The binder covered a largely helical, hydrophobic face of a Rhododendron YqgF/RNase H-like domain-containing protein, along with adjoining strands and loops. No experiment stood behind the structures or the binding outcomes described here; all were predictions.

Target sequence: MKYVKPFNLFQDLMKTKPLERGRLLGLDVGDKYVGLAVSDANNKIASPLSVLLRKKTNIDLMAGDFQNLVSELSLKGFIIGYPFDRSRSSPDAVQVKLLIDDLCKTGRLEGVRYTFWDECFTSKNVELLLKPLNLHPVLAKTMIDKFAAVGILQGYLDYVNRTLVLKSAG

Starting minibinder, 84 residues: DRFRELRERFASRRLYDFKRRNPAFFRRADARDDGGDGDGDADRRVEKMLRILLRYIQTPEFQRLYRRYEDRKEEIREEERRRQ

In silico complex, binder last:
């Protein structure tokens, strides 16, 4: 996987013909789980996708899971949530870096570009938003992880689409 | 229909009440200074998230999962009644 600055990733995507552009994956990286969201065909709206169990002892299996998603959904880039605090030693920042380093070492995701984006909604914020549904605790946990990823991806999409319009006007 | 109820809770003044009852929802530690109306931006983000949620909970996939876990809740309540 290759890092690209947030707006540059989207600009490169927009250079492809609309029908061939592909979609973007949002990742909320936790200690045990990775919450996933996917963009629509127009790369405007995020929707919840799934939750992956982290396979810390067999990164090749994890890389395989991501390869399958790339193929099935025609993914072109990963938008990875990152806690932009000043401490790079925070547990959440370490978990994101470890996952990326491990996936890069597999060599299985060579065509995938990735960038970082700040979280719009913490897991606590998502929990509060879901509370009126009175979901079963297991379903609620799955929904929290998926919608944390939606928040990351949607924040990115709103930024890059607005920025693209502003630069086109100027 | 429980999802109709959810739509009613969030359709009008419910967003305002939610925001007032959950102020921490709108206080991110590293919020950027983007020069926009901060209160209006937060409201738009919550409204968009609610729209995405309301669309998702109407999908057959979610409704099947929701129904399965609701059935499990009722089984647990019945088991507890039999113990008493």

The binder's third helix lay across this face, with Met49, Leu50, Ile52, Leu53 and Tyr56 against a patch that included target Phe121, Leu129, Phe147 and Val150. Its other helices touched the margins. Each step made several changes to the best design so far, so its outcome belonged to the whole set.

The first step examined Ala29→Val + Tyr66→Lys + Lys73→Pro, and the prediction was enhanced binding. Val29, in helix 2, grazed target Cys120. In helix 4, Lys66 lay against target Leu139, whereas the tyrosine had met Leu135, and Pro73 gave up the old lysine's contact with target His136. The binder shifted, bringing Met49 onto target Gly151, so better overall seating may have contributed. All three changes were kept.

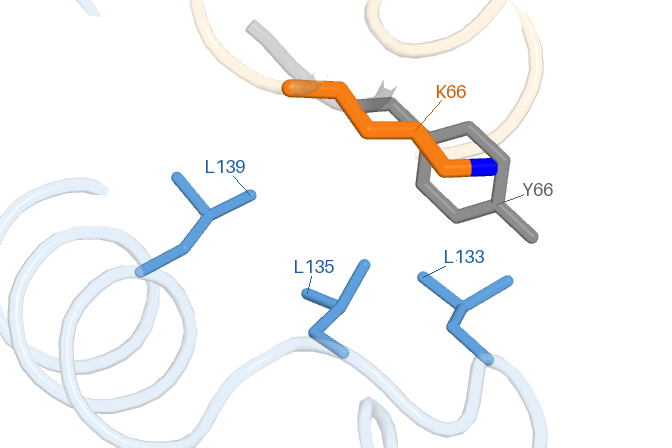
Tyr66→Lys near target Leu133, Leu135 and Leu139, with the old side chain in gray, the new one in orange and target residues in blue. Throughout, dashed lines are the polar contacts of just the one model drawn; the description keeps to bonds found in a majority of the models.

In silico, the affinity of the Arg44→Lys + Val46→His + Arg81→Lys variant declined sharply relative to the best design so far. Val46, in helix 3, had rested on target Phe121, but the larger, more polar histidine only brushed it and may have fitted poorly. Lys81 lost the arginine's contact with target Val138, while position 44 made no lasting contact either way. The binder moved, and the variant was dropped.

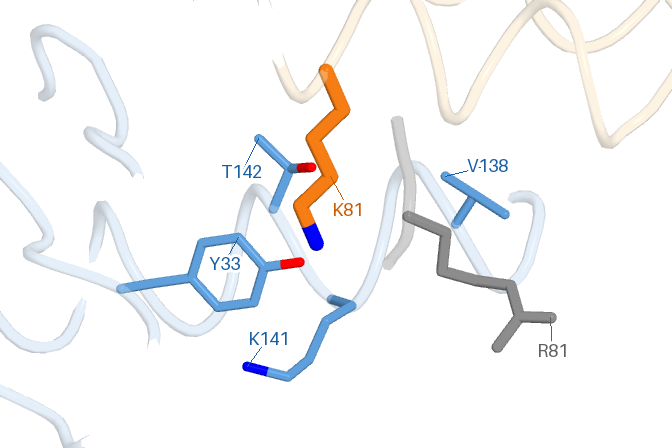
Arg81→Lys near target Val138, Lys141 and Thr142, with the old binder laid onto the new pose.

The combination Gly36→Gln + Tyr56→Leu + Lys66→Met + Arg83→Ile was predicted to hurt binding severely and was discarded. No reliable bound structure emerged, leaving only the old contacts to interpret. Tyr56 had covered target Pro48, Met143 and Phe147 and hydrogen-bonded to Lys146; leucine offered neither its ring nor its hydroxyl. Lys66 had touched target Leu139, whereas loop positions 36 and 83 had been free.

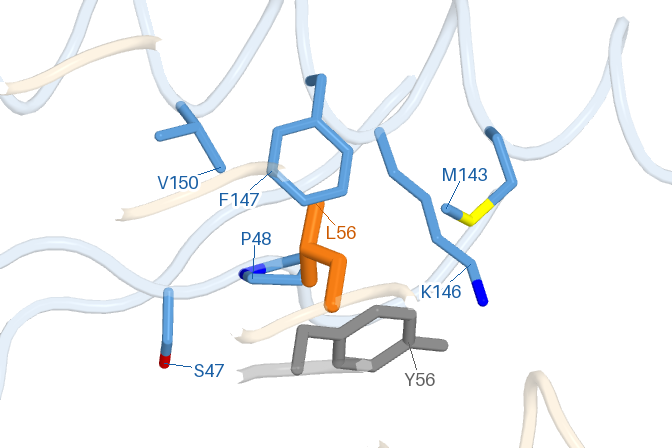
Tyr56→Leu laid onto the earlier design's pose, near target Pro48, Met143, Lys146 and Phe147.

The Arg14→His + Met49→Arg + Glu80→Arg variant was predicted to be a much weaker binder than the best design so far. It could not be placed with confidence and was set aside. Met49 had sat among target Phe121, Leu129, Phe147, Val150 and Gly151, where burying a charge would probably be costly. Arg14 had touched target Pro132, and Glu80 had lain outside the interface.

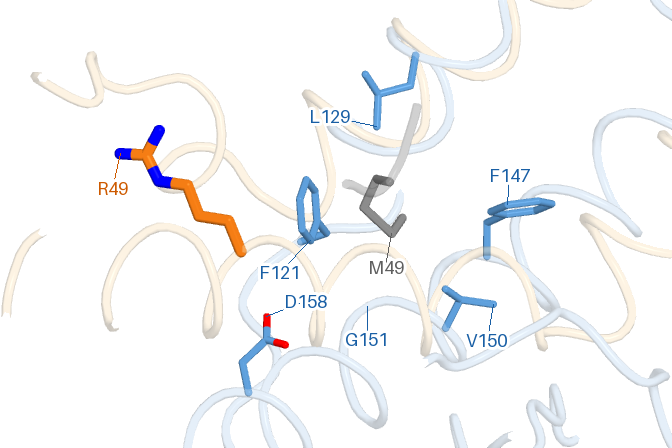
Met49→Arg laid onto the earlier design's pose, near target Phe121, Leu129, Phe147 and Val150.

With Asn22→Ile + Phe62→Leu + Tyr69→Phe, the modelled binder appeared to bind far less tightly, and its position was uncertain. Asn22 had met target Leu128, Phe62 had met Leu139 and Met143, and Tyr69 had met His136, Val138 and Leu139. The changes removed an amide, an aromatic ring and a hydroxyl, respectively, but their effects could not be separated. None was retained.

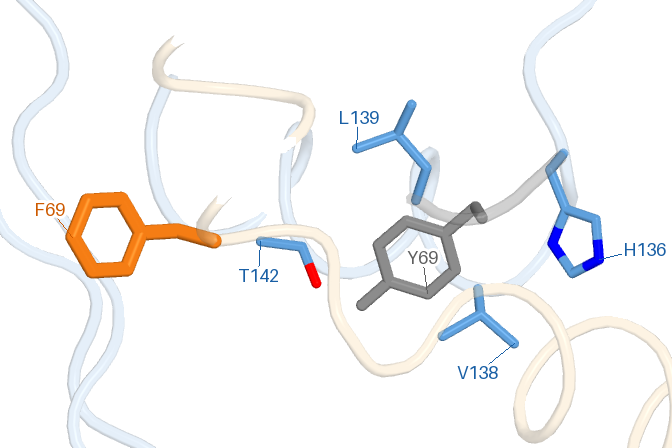
Tyr69→Phe laid onto the earlier design's pose, near target His136, Val138 and Leu139.

The next step examined Phe18→Glu + Met49→Tyr + Leu53→Phe, and the prediction was greatly reduced binding. Glu18, in helix 1, lost the phenylalanine's contacts with target Asn125, Leu128 and Leu129. Tyr49 kept the methionine's partners and hydrogen-bonded to the backbone of target Phe147, while Phe53 also reached Leu129. However, the binder adopted a different pose, perhaps because of the added bulk or the lost ring at 18. The set was rejected.

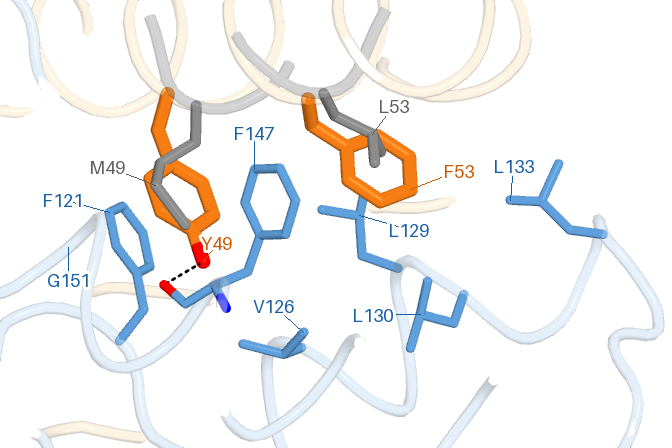
Met49→Tyr + Leu53→Phe near target Phe121, Leu129, Leu130 and Phe147.

The computed affinity of the Phe25→Val + Gly35→Gln + Met49→Arg + Arg55→Ser variant fell far below that of the best design so far. As before with arginine at 49, no dependable pose was found. Valine also removed the Phe25 ring that had lain against target Cys120, Phe121 and Asn125. Positions 35 and 55 had made little or no contact. These changes were abandoned.

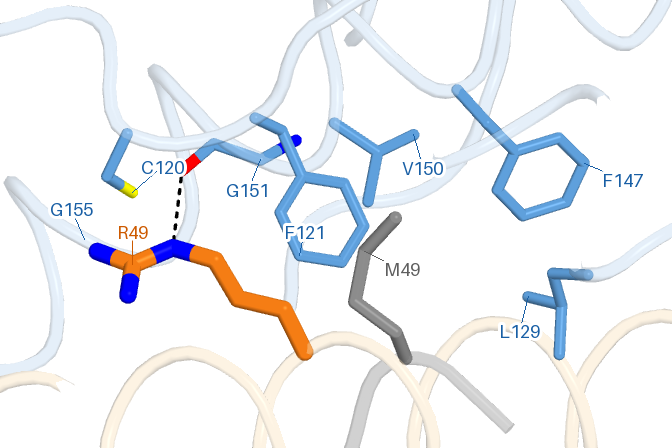
Met49→Arg near target Phe121, Leu129, Phe147 and Val150.

The combination Arg44→Lys + Ile52→Gln + Tyr56→Phe was predicted to hurt binding greatly and went no further. Gln52 hydrogen-bonded to the backbone of target Ala46 but surrendered the isoleucine's packing against Ile45, Val150 and Gln154. Phe56 preserved the ring contacts without the hydrogen bond to target Lys146, and Lys44 stayed clear of the target. The new polar bond apparently did not repay these losses.

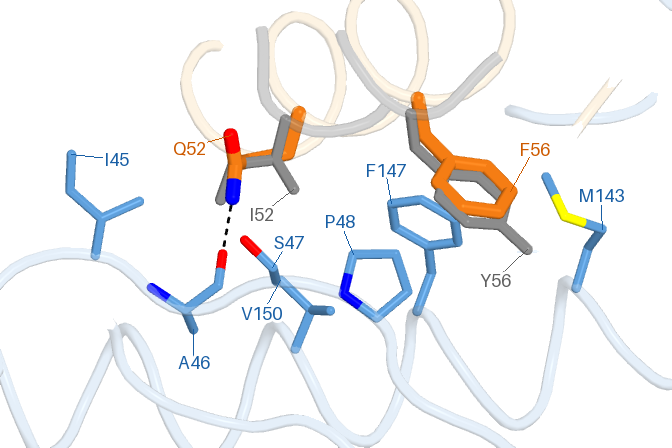
Ile52→Gln + Tyr56→Phe near target Ile45, Ala46, Pro48, Phe147 and Val150.

The Arg14→Gln + Asn22→Asp + Lys48→Arg variant was predicted to be a stronger binder and became the best design so far. Asp22, in the loop after helix 1, stayed against target Leu128 and gained a hydrogen bond to Asn125. Arg48 preserved the salt bridge to target Asp158, while Gln14 loosened the contact with Pro132. Binder Arg21 now reached target Pro132 and the Leu128 backbone, suggesting that better polar anchoring along this edge helped.

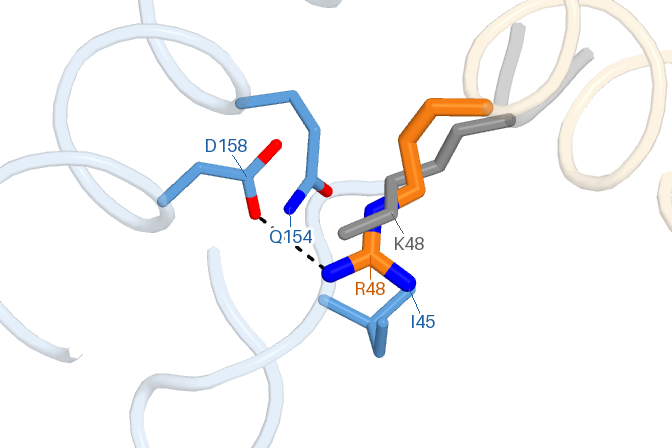
Lys48→Arg near target Ile45, Gln154 and Asp158.

With Gln14→Met + Phe25→Leu + Leu50→Phe + Glu74→Asp, the binder was predicted to bind much less tightly. Leu25 failed to hold target Cys120, Phe121 and Asn125 as the aromatic ring had. Phe50 still met target Leu129, Met14 grazed Asn125 instead of Pro132, and position 74 remained free. The binder shifted and lost the hydrogen bonds from Arg21 and Asp22, a plausible source of the decline. The variant was discarded.

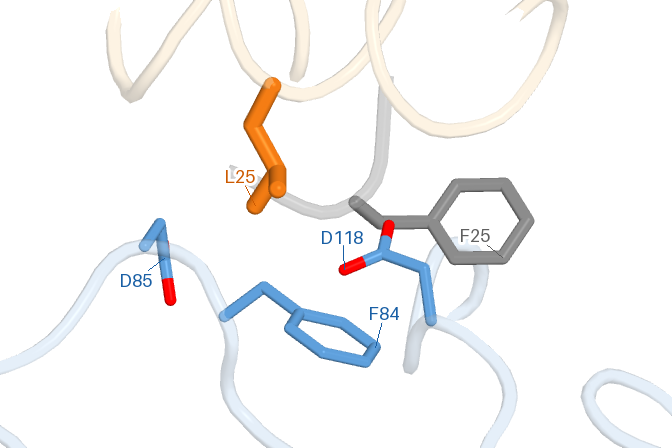
Phe25→Leu near target Phe84, Asp85 and Asp118, with the old binder laid onto the new pose.

Another step examined Met49→Leu + Leu50→Thr + Leu53→Met + Tyr69→Phe, and the prediction was reduced binding. Leu49 kept target Phe121 and Val150 but no longer reached Leu129, Phe147 or Gly151, and Thr50 scarcely met Leu129. Met53 exchanged target Leu133 for Leu129, and Phe69 lost His136. The central patch seemed less completely filled, and the changes were not adopted.

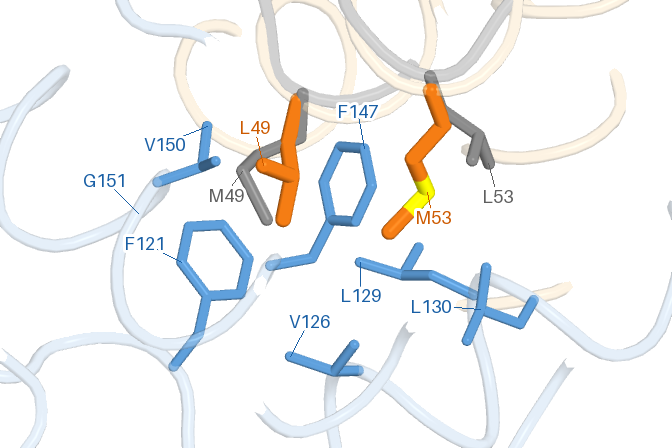
Met49→Leu + Leu53→Met near target Phe121, Leu129, Leu130, Phe147 and Val150.

In silico, the affinity of the Arg45→Tyr + Lys66→Tyr + Tyr69→Leu variant declined steeply, and it was rejected. Tyr45 left target Cys120 but kept Phe121, reached Gln154 and Gly155, and hydrogen-bonded to the Gly151 backbone. Tyr66 settled against target Leu135 and Leu139, while Leu69 lost Val138. Binder Phe18 and Arg21 also lost contacts, but with gains and losses so mixed, the size of the decline was unexplained.

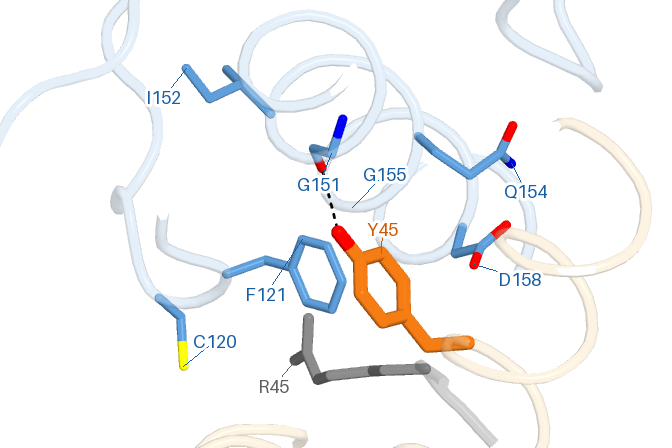
Arg45→Tyr near target Cys120, Phe121, Gly151, Gln154 and Gly155.

The combination Asp17→Arg + Arg21→Glu + Val46→Ala + Leu54→Ala was predicted to help binding and was carried forward. Asp17 had been unengaged, but Arg17 lay against target Pro132 and hydrogen-bonded to the backbone of Leu128 and Leu129, largely taking over from Arg21. Glu21 formed a salt bridge with target Lys131. Ala46 only grazed target Phe121, and position 54 remained free, so the complementary polar contacts on helix 1 seemed the likelier explanation.

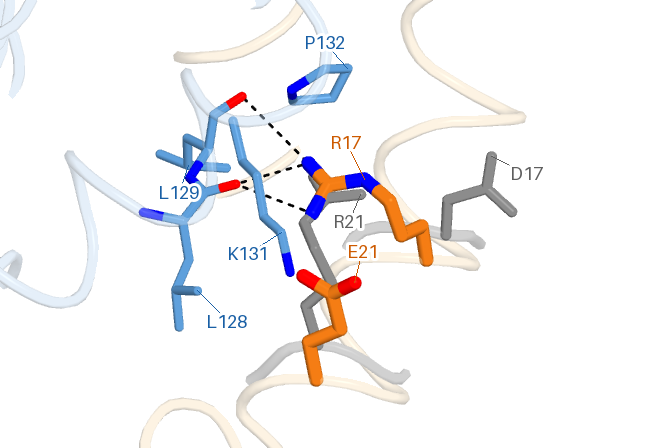
Arg21→Glu + Asp17→Arg near target Leu128, Leu129, Lys131 and Pro132.

The Arg17→Thr + Phe25→Tyr + Lys66→Trp variant was predicted to be a weaker binder than the best design so far, and was dropped. Threonine, probably too short to reach, lost the arginine's backbone hydrogen bonds and only brushed target Pro132. Tyr25 kept target Phe121 and Asn125 but not Cys120, and Trp66 met Leu135 instead of Leu139. Binder Asp34 also approached target Asp118, a potentially repulsive pairing.

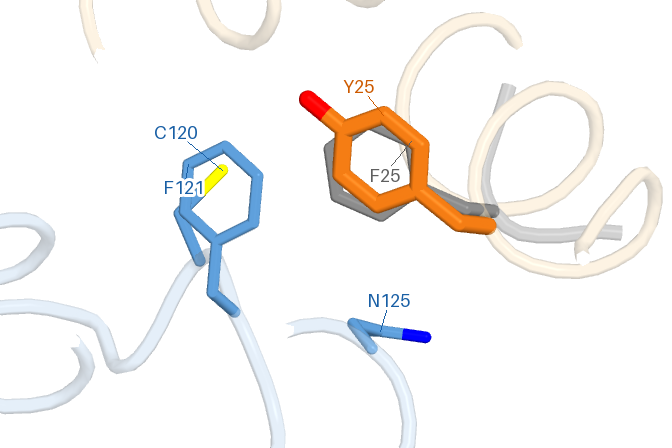
Phe25→Tyr near target Cys120, Phe121 and Asn125.

With Arg17→Pro + Ala46→Gly + Ile57→Gln, the modelled binder appeared to bind far less tightly and had no trustworthy pose. Proline removed the side chain that had bonded to the target backbone, and glutamine put a polar group where Ile57 had met target Leu133. Proline and glycine may also have destabilized helices 1 and 3. Nothing was kept.

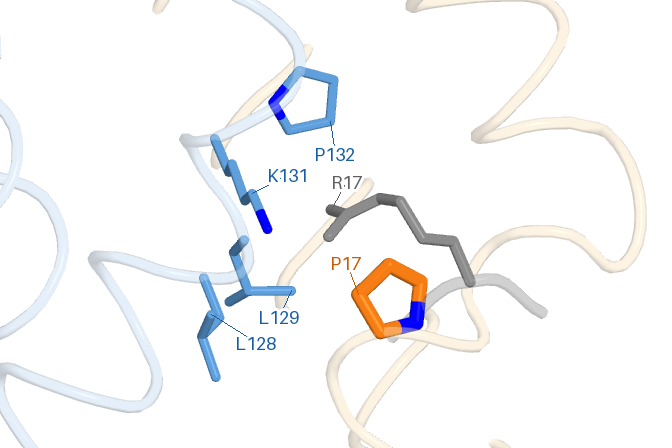
Arg17→Pro laid onto the earlier design's pose, near target Leu128, Leu129 and Pro132.

A further step examined Arg17→Glu + Glu21→Arg + Arg45→Leu, and the prediction was greatly reduced binding. Glu17 could not donate the arginine's hydrogen bonds and disengaged, while Arg21 placed a like charge beside target Lys131 in place of the salt bridge. Leu45 retained target Cys120 and Phe121 and added Gln154, so the charge reversals were the more evident liability. The variant was rejected.

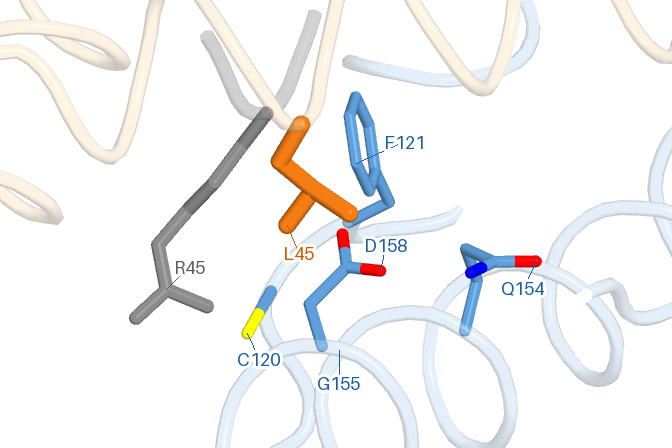
Arg45→Leu near target Cys120, Phe121 and Gln154.

The best design overall carried Arg14→Gln + Asp17→Arg + Arg21→Glu + Asn22→Asp + Ala29→Val + Val46→Ala + Lys48→Arg + Leu54→Ala + Tyr66→Lys + Lys73→Pro. It was predicted to bind far better than the starting design, with a confidently modelled interface.

Final sequence: DRFRELRERFASRQLYRFKREDPAFFRRVDARDDGGDGDGDADRRAERMLRILARYIQTPEFQRLKRRYEDRPEEIREEERRRQ

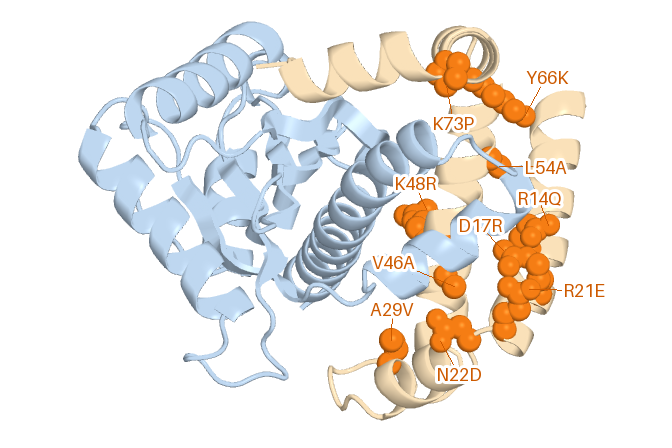
The final complex, with the target in pale blue, the binder in pale orange and side chains that differ from the start as orange spheres.

Although no change was tested alone, the predictions favored an intact hydrophobic center on binder helix 3: flexible Met49 among target Phe121, Leu129, Phe147 and Val150, aliphatic Leu50, Ile52, Leu53 and Ile57 around it, and Tyr56 over target Pro48, Met143 and Phe147. On the flanks they favored aromatic Phe18, Phe25, Phe62 and Tyr69, with Arg45 against target Phe121 and lysine at 66.

At the rim they favored matched polar groups: Arg17 for the backbone of target Leu128 and Leu129, Glu21 for Lys131, Asp22 for Asn125 and Arg48 for Asp158. They disfavored sets that put charged, polar or bulkier residues in the center, removed the flanking rings, placed a positive charge beside target Lys131, or introduced proline at 17 and glycine at 46.